Engineer: The target is GTP pyrophosphokinase, the (p)ppGpp synthetase I from Pseudohaliea rubra, possibly just one domain of it. The site is awkward: an exposed strand lies beside a helix, with greasy patches next to polar and charged side chains. A binder has to satisfy the strand's backbone, cover the grease and still find partners for the polar groups. Here are the two chains.
Target sequence: MGNLLTHMAGCCKPLPGDRIVGYITQGRGVSVHRADCPRVMQFQEEAPQRIIEVDWGAAEGDRFEVDLAIEAYDRQGLLRDVTELFANARTNVLAINTLSNKHTHTATMRLTVEITDLGSLAKLLERLNRLKNVISAARLNR
Starting binder, 63 residues: SEEEDEGFYEIDLRFDKEDPKESVEEALEIIRKALEDGSYREDQIDMGLKLIKMFAENNLGEE

The predicted pose of the binder on its target:
């Protein structure tokens, strides 16, 4: 019993703090899904005996890629303030695309960052949303 | 859209943890080209350089 390999399902990309369930696959693995994942509804109908309780204990210390979107009215210092928030949080940024529109004075930023859990993500988004001129900062679902 | 991207300043950087040295070099080349072309905003250059530094510190270690 004990030595099942676990992995995070690609369909819902769970993050520590999400409510989760495990699904025992045909191999030796357990696929971890968000409890609200549509696939879990299907599993419950087809093979409810394969659904098991799991927790985030085994994922402690792991890092997860999360996609974020930030929309803002542009201003002097906007990009610096955003970058400093990630630096101060020691957040590893793996990708950024930023578009600054000269005519509408707006900025759109899409980022991929490494996050350890839902609480850390929530704090980061809260700080981003508090920045002057930020219209929205949110986790891109999926 | 009638608003074409001719009115945009854009920076697009990507980093691969599996090849961090190449990722840093490619990102720096993007910055270098923007500086040579003059098609940049100073704050986008500053952001790009800081993100490259942060990635290098996290993924290349102290060299």
């Amino acid at each position: 019993m004990g030595n099942l390999l676990t992995h995070m399902a690609g369909c819902c990309k769970p993050l520590p703090g999400d409510r989760i369930v495990g699904y025992i696959t045909q191999g030796r693995g357990v696929s971890v899904h968000r409890a609200d994942c549509p696939r879990v509804m299907q599993f419950q109908e087809e093979a409810p005996q394969r659904i098991i309780e799991v927790d985030w204990g085994a994922a402690e210390g792991d890092r997860f890629e999360v996609d974020l979107a930030i929309e803002a009215y542009d201003r002097q210092g906007l990009l610096r303030d955003v970058t400093e928030l990630f630096a101060n949080a020691r957040t590893n940024v793996l990708a950024i695309n930023t578009l600054s529109n000269k005519h509408t004075h707006t900025a759109t930023m899409r980022l991929t960052v490494e996050i350890t859990d839902l609480g850390s993500l929530a704090k980061l988004l809260e700080r981003l949303n508090r920045l002057k001129n930020v219209i929205s900062a949110a986790r891109l679902n999926r | 859209s009638e608003e074409e991207d001719e009115g945009f300043y854009e920076i697009d950087l990507r980093f691969d943890k599996e090849d961090p040295k190449e990722s840093v070099e490619e990102a720096l080349e993007i910055i270098r080209k923007a500086l040579e072309d003059g098609s940049y905003r100073e704050d986008q250059i500053d952001m790009g350089l800081k993100l490259i530094k942060m990635f290098a510190e996290n993924n290349l270690g102290e060299e």

Analyst: One caution first: the structures and the outcomes below are all computed, and no affinity has been measured. In the starting model, the binder's first strand pairs with the target strand running from Leu94 to Asn101. Gly7, Tyr9, Ile11, Leu13 and Phe15 make backbone-to-backbone hydrogen bonds with Lys102, Ser100, Thr98, Ile96 and Leu94, in that order. The binder's second helix covers the rest: Met47, Lys50, Leu51 and Met54 lie against a largely greasy surface formed by the target's Leu79, Thr83, Phe86, Ala87, Val93 and Ile96. Asn58 and Asn59, near the end of that helix, hydrogen-bond to the target's Asn92.

Engineer: Round 1 is a single mutation in the middle of the binder strand, L13F. Does a ring fit where Leu13 meets the target's Ile96?

Analyst: L13F is predicted to bind more weakly, so the starting design remains the best design so far. Phe13 keeps both the backbone pairing with Ile96 and the packing against it, so the listed contacts don't explain the drop. One inference is that a bulky aromatic ring suits this spot less well than leucine.

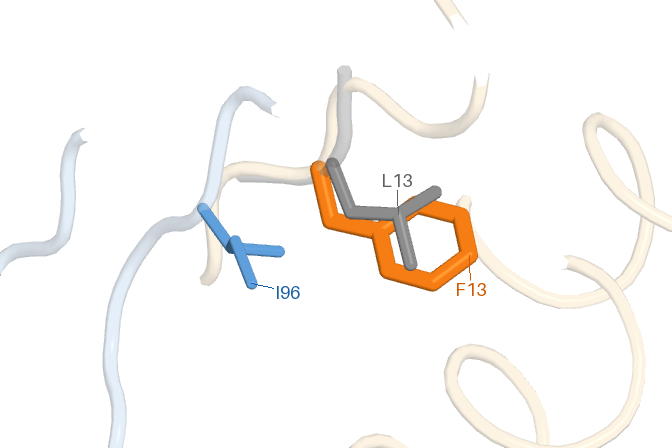
Close-up of L13F beside the target's Ile96, with the old side chain in gray, the new one in orange and the target's residues in blue. These views use one predicted model apiece and draw its polar contacts as dashes; the description keeps to bonds found in a majority of the models.

Engineer: Round 2 joins Y9F/E10D/F55A. Two are on the strand, and the third is on the helix, where Phe55 packs against the target's Leu94.

Analyst: For Y9F/E10D/F55A, computed binding goes down sharply, and the starting design stays in place. Tyr9 was paired with Ser100 and packed on Lys102; Phe9 instead makes a backbone hydrogen bond to Thr98. Glu10 had a hydrogen bond to Asn97 and packing on Leu99, while Asp10 has only slight contact with Asn97 and Thr98. Ala55 touches nothing steadily. The strand seems to have shifted, but three mutations came together and the loss can't be assigned to one.

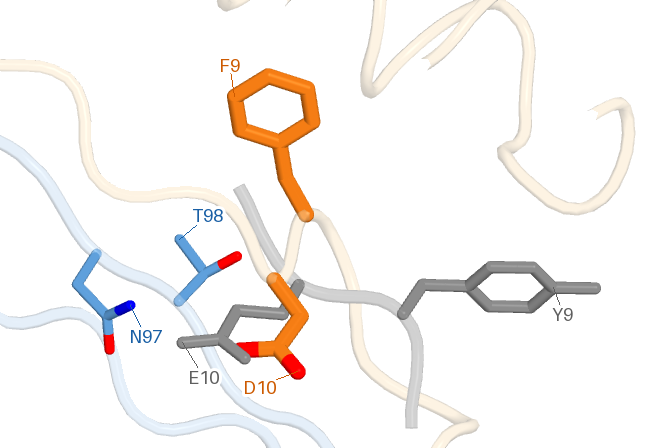
Close-up of Y9F and E10D near the target's Asn97 and Thr98, with the old binder laid onto the new pose.

Engineer: Round 3 is M54L, on the helix face that meets the target's Phe86 and Ala87. It swaps one greasy side chain for another.

Analyst: M54L is predicted to bind more tightly, and it becomes the best design so far. Leu54 still packs on Phe86 and Ala87 and now also reaches Arg90. Nearby, Asn58 trades its hydrogen bond to Asn92 for one to the backbone of Thr91. A plausible reading is that leucine's compact, greasy side chain suits this surface better than methionine's longer one.

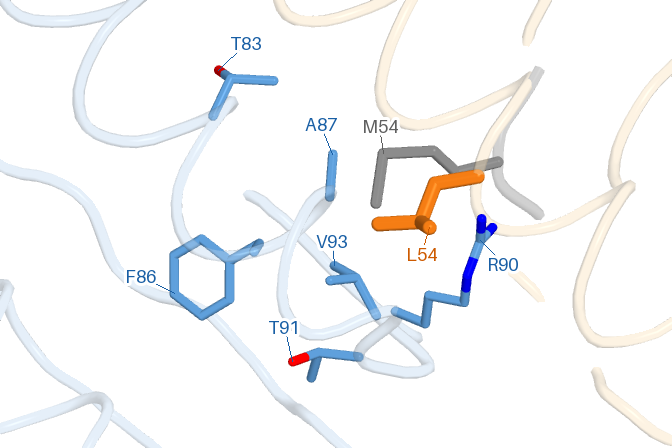
Close-up of M54L, with the target's Thr83, Phe86, Ala87, Arg90, Thr91 and Val93.

Engineer: Round 4, on top of Leu54, is F15I/E57M/N59E. Phe15 ends the strand pairing at Leu94, Glu57 has no steady contact, and Asn59 hydrogen-bonds to Asn92.

Analyst: The predicted effect of F15I/E57M/N59E is strongly negative, and the Leu54 design is kept. The model doesn't settle on a reliable placement for this variant, so there are no new contacts to compare. Losing the aromatic ring at Phe15 is one possible cause, but the other two mutations can't be ruled out.

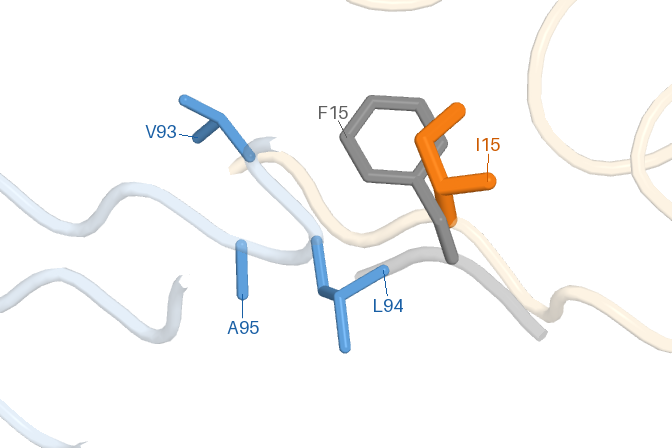
Close-up of F15I, with the target's Val93, Leu94 and Ala95.

Engineer: Round 5 is E6H/F8L/F15T/Q44N. Before the change, Glu6 has a backbone hydrogen bond to His103, Phe8 packs on Leu99 and Asn101, Phe15 pairs with Leu94, and Gln44 hydrogen-bonds to Ser100 while packing on Leu79 and Thr98.

Analyst: E6H/F8L/F15T/Q44N is predicted to diminish binding by a wide margin, and the best design so far doesn't change. Again there is no trustworthy pose, so the contacts can't name a culprit. Phe15 has now been replaced in two strongly weakened variants, once by a greasy residue and once by a polar one. That hints that the ring matters, without isolating it.

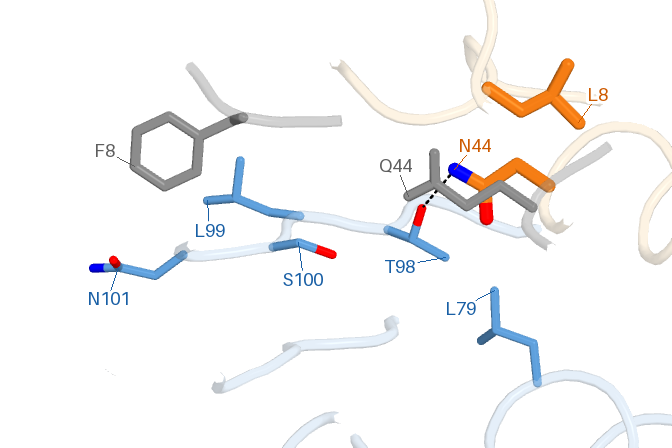
Close-up of Q44N and F8L, with the target's Leu79, Thr98, Leu99, Ser100 and Asn101.

Engineer: Round 6 is E2D/E10A/L13Y. Glu2 has only slight contact with His103, but Glu10 and Leu13 both sit in the paired strand.

Analyst: E2D/E10A/L13Y is predicted to bind far more weakly, so the Leu54 design holds its place. Ala10 loses the hydrogen bond to Asn97 and lies against Thr98 instead. Tyr13 keeps its backbone pairing with Ile96 but not the packing. Tyr9 loses both its pairing with Ser100 and its contact with Lys102. New contacts from Ile11, Asp12 and Arg14 don't make up for this. As an inference, removing the carboxylate at position 10 leaves polar Asn97 less well served, though the other changes may share the blame.

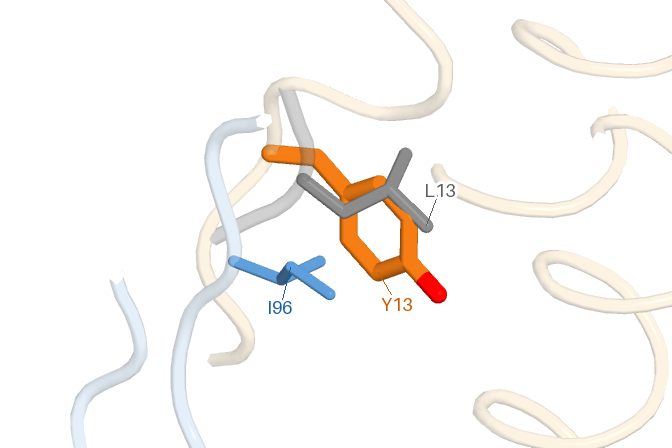
Close-up of L13Y beside the target's Ile96.

Engineer: Round 7 is F8V/I11L/K50V. Two greasy strand residues change shape, and on the helix a charged lysine beside Thr83 becomes valine.

Analyst: With F8V/I11L/K50V, computed binding goes up, and this triple joins Leu54 in the new best design so far. The direct contacts barely differ: Val8 still packs on Leu99 and Asn101, Leu11 still pairs with Thr98, and Val50 still packs on Thr83. Asp12 gains a hydrogen bond to Asn97 and Met47 gains packing on Thr98, while Tyr9 lets go of Lys102. Valine at position 50 may help by taking a charge off a mostly greasy helix face, but no variant tests it alone.

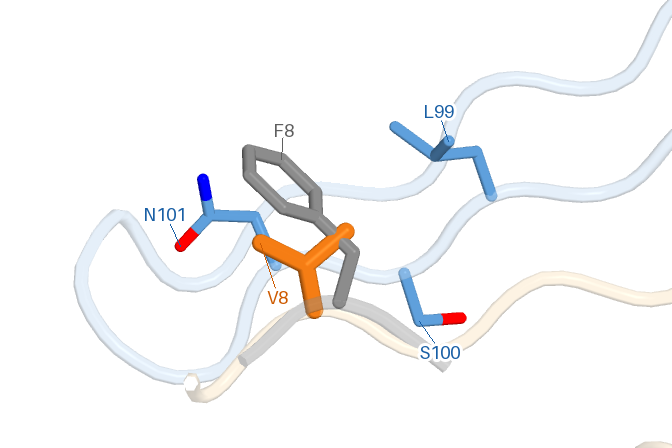
Close-up of F8V, with the target's Leu99, Ser100 and Asn101.

Engineer: Round 8 is D12S/L51Q/L54F. Asp12 bonds to Asn97, Leu51 is buried against Thr83, Val93 and Ile96, and Leu54 packs on Phe86, Ala87 and Arg90.

Analyst: The predicted effect of D12S/L51Q/L54F is strongly negative, and the round 7 design goes forward unchanged. No reliable pose comes out, so nothing can be read from new contacts. On chemistry alone, L51Q is a reasonable suspect, since it puts a polar amide against Val93 and Ile96. That remains an inference from a triple change.

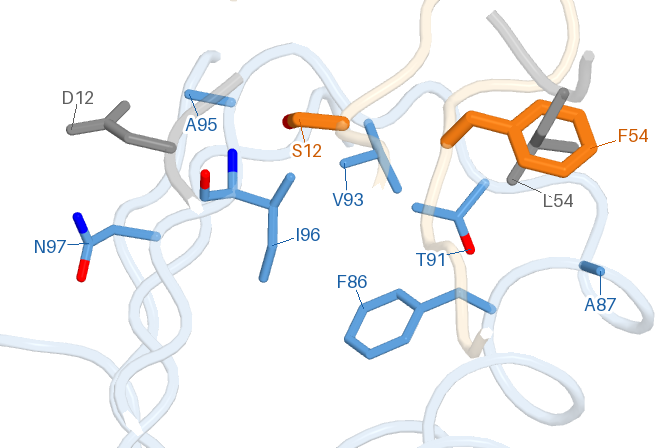
Close-up of L54F and D12S, the variant laid onto the earlier design's pose, with the target's Phe86, Ala87, Thr91, Val93, Ala95, Ile96 and Asn97.

Engineer: Round 9 is E6P alone. Proline has no backbone hydrogen to donate, and residue 6 currently makes a backbone hydrogen bond to the target's His103.

Analyst: E6P leaves predicted binding about where it was, so it isn't carried forward. The bond to His103 disappears and Pro6 has no steady contact in its place. The likely inference is that this contact, out in a loop, adds little to the modelled affinity.

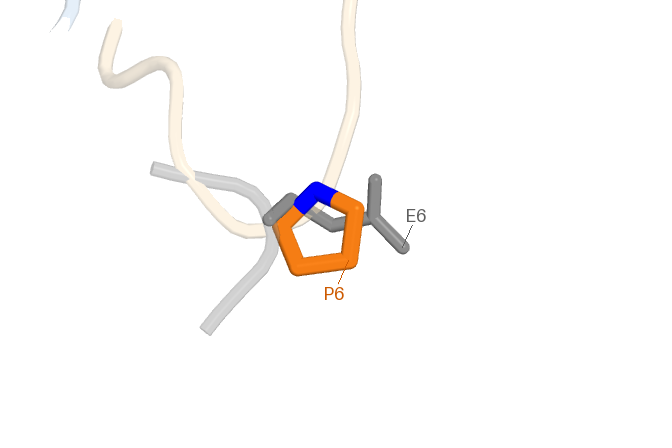
Close-up of E6P, with no target residue close enough to be drawn.

Engineer: Round 10 is K17P/M47S/N58L. Lys17 has a salt bridge with Glu114. Met47 packs on Leu79, Thr83, Ile96 and Thr98. Asn58 hydrogen-bonds to the backbone of Arg90 and Thr91 and packs on Asn92.

Analyst: K17P/M47S/N58L is predicted to bind more weakly, and the round 7 design stays on top. Pro17 packs on Leu94 but gives up the salt bridge. Ser47 loses Ile96 and Thr98, though it gains a hydrogen bond to the backbone of Arg80. Leu58 exchanges its hydrogen bonds for packing on Arg90 and Asn92. Asp12 also loses its contacts with Asn97. Serine's polar hydroxyl may sit poorly among the greasy neighbours of position 47, but the three effects aren't separated.

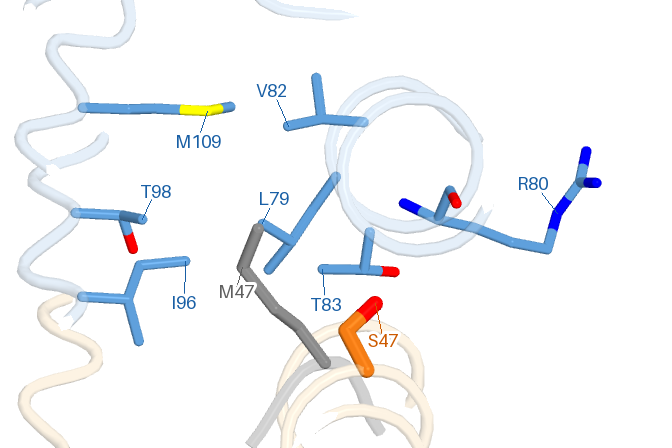
Close-up of M47S, with the target's Leu79, Arg80, Val82, Thr83, Ile96, Thr98 and Met109.

Engineer: Round 11 is G7S/L13F/L54Y/N58Q. That touches the Gly7 pairing with Lys102, the Leu13 contact with Ile96, and two helix positions near Arg90.

Analyst: G7S/L13F/L54Y/N58Q is predicted to diminish binding greatly, and the best design so far is still the one from round 7. The pose is unreliable, so contacts offer no explanation. L13F was already unfavourable alone in round 1, which makes it a likely contributor. Whether the other three add to the damage is open.

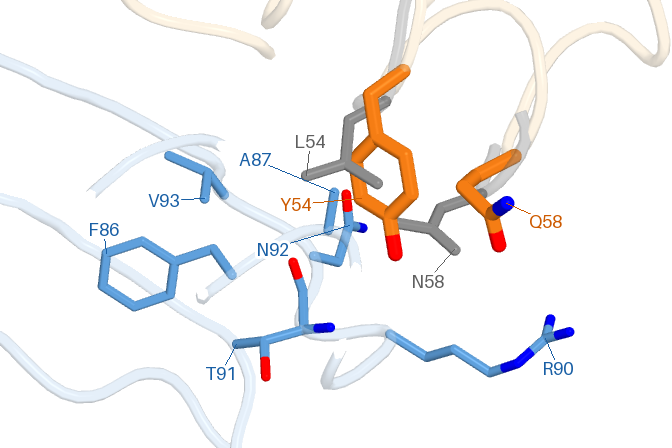
Close-up of L54Y and N58Q, with the target's Phe86, Ala87, Arg90, Thr91, Asn92 and Val93.

Engineer: Round 12 is E6P/D12E/R41D/M47A. Arg41 has a salt bridge with the target's Asp74, so R41D reverses the charge there.

Analyst: E6P/D12E/R41D/M47A comes out level with its parent, and the round 7 design is retained. Pro6 keeps a backbone hydrogen bond to His103 this time. Glu12 packs on Asn97 without the hydrogen bond, Asp41 sits near the like-charged Asp74, and Ala47 touches only Leu79. Asn58 loses its contacts too. Against that, Tyr9 packs on Lys102 and Asp43 hydrogen-bonds to the backbone of Gly77. Gains and losses may simply offset each other; the contacts don't settle it.

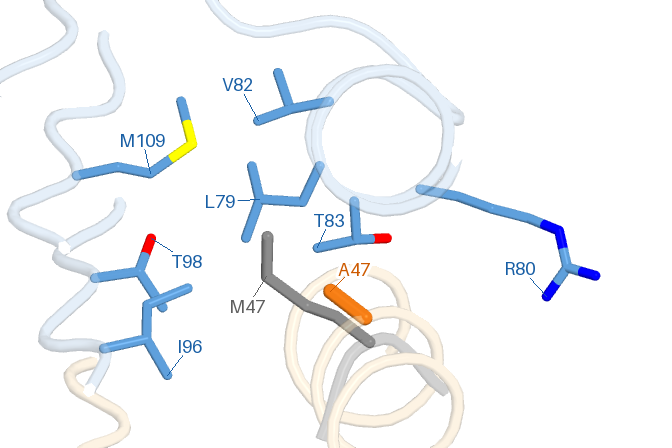
Close-up of M47A, with the target's Leu79, Arg80, Val82, Thr83, Ile96, Thr98 and Met109.

Engineer: Round 13 is D12E/R41D/D46E/N58L, so D12E and R41D return in new company. Asp46 has no steady partner beforehand.

Analyst: D12E/R41D/D46E/N58L is predicted to boost binding, and all four mutations enter the best design so far. Glu46 forms a salt bridge with the target's Arg80. Leu58 packs on Arg90 and Asn92 in place of Asn58's hydrogen bonds. Glu12 still packs on Asn97, while Asp41 gives up the bridge to Asp74 for slight contact with Leu79 and Ser100. Tyr9 regains Lys102, and Gln44 bonds to the backbone of Thr98. The new pairing of opposite charges at Arg80 is an attractive explanation, but only an inference, since no variant isolates D46E.

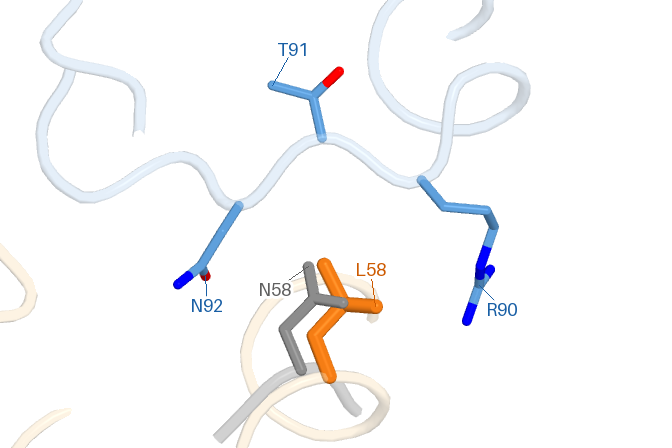
Close-up of N58L, with the target's Arg90, Thr91 and Asn92.

Engineer: Round 14 is E12D, which takes that one position back to its original aspartate.

Analyst: E12D makes no real difference to predicted binding, so Glu12 stays. Either residue packs on Asn97. The two share the same charge and differ by little in length, which probably explains the tie. It also suggests that D12E wasn't what drove round 13.

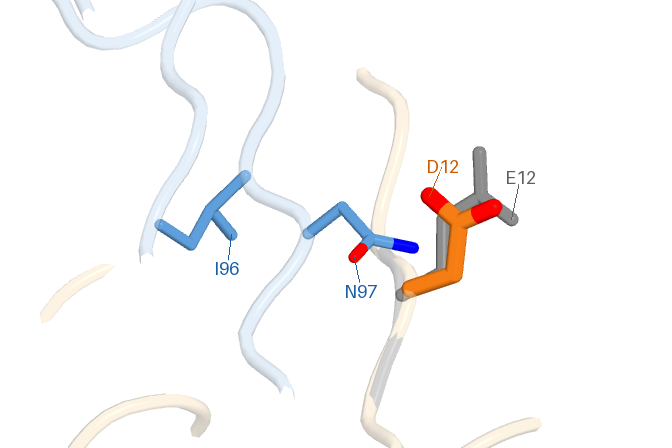
Close-up of E12D, with the target's Ile96 and Asn97.

Engineer: Round 15 is Y9F by itself, which removes only the hydroxyl. In round 2 it came with two other mutations.

Analyst: Y9F is predicted to bind about as well as its parent, and the round 13 design continues with Tyr9. Phe9 keeps the backbone pairing with Ser100 and the packing on Lys102. The inference is that the ring and the backbone do the work here, while the hydroxyl is dispensable. The large loss in round 2 therefore probably owes more to E10D, F55A or the combination.

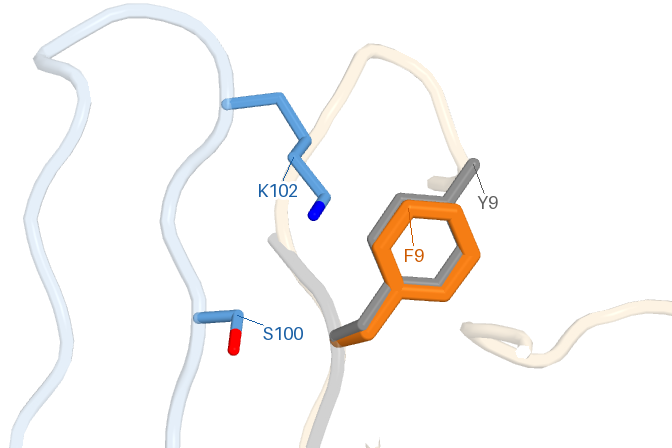
Close-up of Y9F, with the target's Ser100 and Lys102.

Engineer: Round 16 is L11N. The strand pairing with Thr98 runs through the backbone, so does the side chain matter?

Analyst: Apparently it does: L11N is predicted to bind far more weakly, and Leu11 is kept. Asn11 still pairs with Thr98, and Lys17 even regains its salt bridge with Glu114. Yet Glu12 loses Asn97, Leu13 loses its packing on Ile96, and Gln44 loses Leu79. A polar amide seems to be a poor substitute for a greasy side chain here, even with the backbone bond intact.

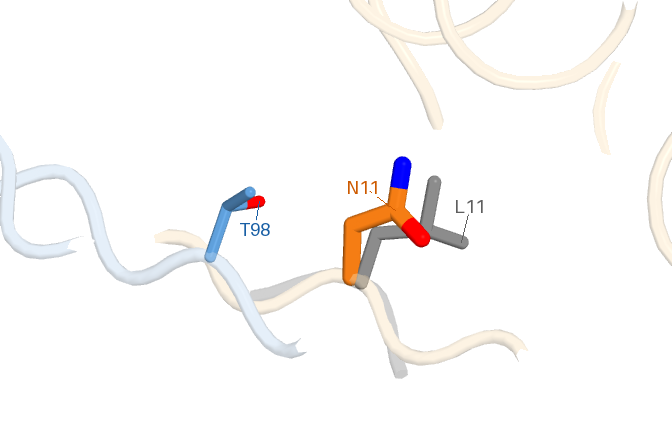
Close-up of L11N beside the target's Thr98.

Engineer: Round 17 is L11V/L13M/D41E. The two strand changes stay greasy, and the loop acid gets longer.

Analyst: For L11V/L13M/D41E, computed binding goes down, and the round 13 design remains the reference. Val11 and Met13 keep their strand contacts. Glu41 forms a salt bridge with Lys102, Lys17 pairs with Glu114, and Phe55 packs on Leu94. Against those gains, Glu12 loses Asn97, and both Asp43 and Gln44 lose Leu79. The contacts don't show which mutation is at fault; they do show that extra salt bridges don't guarantee a better prediction.

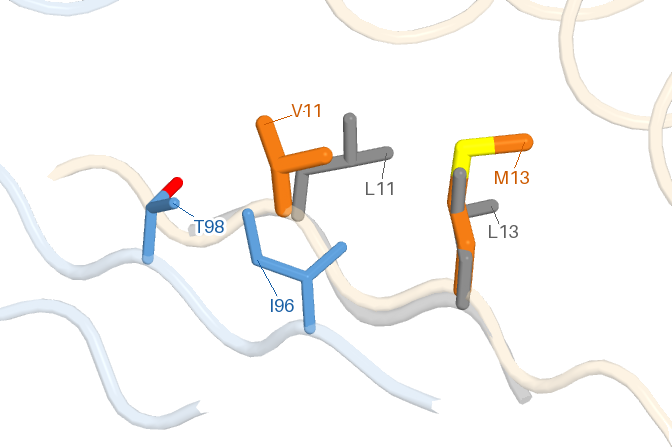
Close-up of L13M and L11V, with the target's Ile96 and Thr98.

Engineer: Round 18 is E10Q/E12H/L54Y/F55D. Two acids on the strand are replaced, and two greasy helix residues become more polar.

Analyst: E10Q/E12H/L54Y/F55D is predicted to bind far more weakly, so nothing is carried over. Gln10, His12 and Tyr54 all keep their parents' direct contacts, and Asp55 loses only a slight touch on Leu94. Elsewhere, Leu13 loses Ile96, Asp43 loses Leu79, and Gln44 loses its bond to the backbone of Thr98. A charged Asp55 beside Val93 and Leu94 is a plausible liability, though it is one change among four.

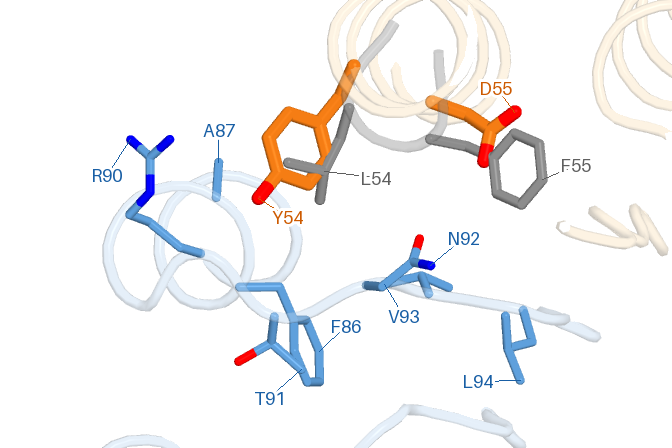
Close-up of L54Y and F55D, with the target's Phe86, Ala87, Arg90, Thr91, Asn92, Val93 and Leu94.

Engineer: Round 19 is F55M alone, so position 55 is finally tested by itself. Phe55 only lightly touches Asn92, Val93 and Leu94.

Analyst: F55M is predicted to bind more weakly, and Phe55 stays. Met55 actually packs on Val93, but Leu13 loses Ile96, Asp43 loses Leu79, and Leu54 loses Arg90. The inference is that the aromatic ring suits this position better than a flexible greasy chain, even though its own contacts look modest.

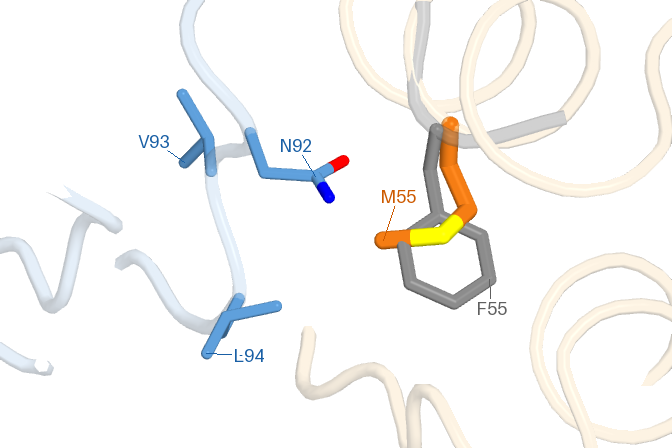
Close-up of F55M, with the target's Asn92, Val93 and Leu94.

Engineer: That is the last round. Which design stands at the end?

Analyst: The round 13 design is the overall best, and it is predicted to bind far more tightly than the starting one. It carries F8V/I11L/D12E/R41D/D46E/K50V/M54L/N58L.
Final binder: SEEEDEGVYELELRFDKEDPKESVEEALEIIRKALEDGSYDEDQIEMGLVLIKLFAELNLGEE

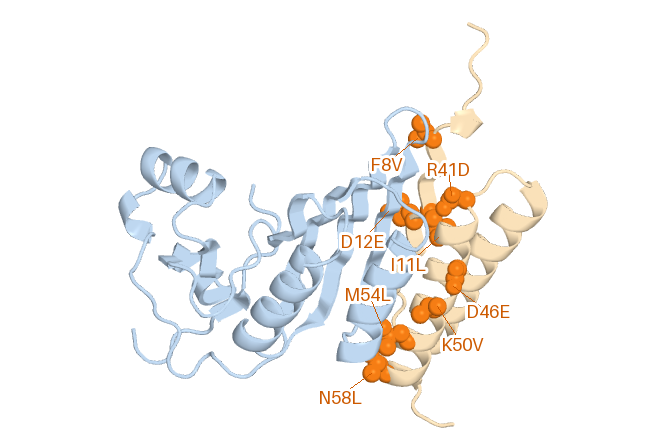
The whole final complex, with the target in pale blue, the binder in pale orange, and the side chains that differ from the start as orange spheres.

Engineer: So what does this target want from a binder?

Analyst: The predictions favor a strand that pairs with the target from Leu94 to Lys102 and carries the right side chains. Position 11 should be greasy: asparagine alone costs a great deal even with the pairing intact. Position 13 favors leucine; phenylalanine alone is worse, and tyrosine and methionine appear only in weakened combinations. Phe15 and Glu10 look worth keeping, as every variant that replaces either is weaker, but always alongside other mutations. Position 12 accepts either acid near Asn97, and position 9 wants an aromatic ring, with or without the hydroxyl.

Engineer: And the helix?

Analyst: It should show a greasy face to Leu79, Thr83, Ala87, Val93 and Ile96, through Met47, Val50, Leu51 and Leu54. Leucine at 54 is the best-supported choice there, because it improves on methionine by itself. Phe55 should stay aromatic. Glu46 opposite Arg80 and Leu58 against Arg90 and Asn92 belong to a favorable combination, but neither is proven alone, and N58L also appears in a weaker one.

Engineer: What should be avoided?

Analyst: The predictions argue against polar side chains at strand position 11 and, more tentatively, at helix positions 51 and 55. They also argue against a bulky ring at position 13. Chasing loop contacts looks less rewarding: the bond from residue 6 to His103 can go at no predicted cost, and the bridge from Arg41 to Asp74 is absent from the final design. A preserved contact is no guarantee either, since several weaker variants keep theirs. Whether any of these designs truly binds is still unknown.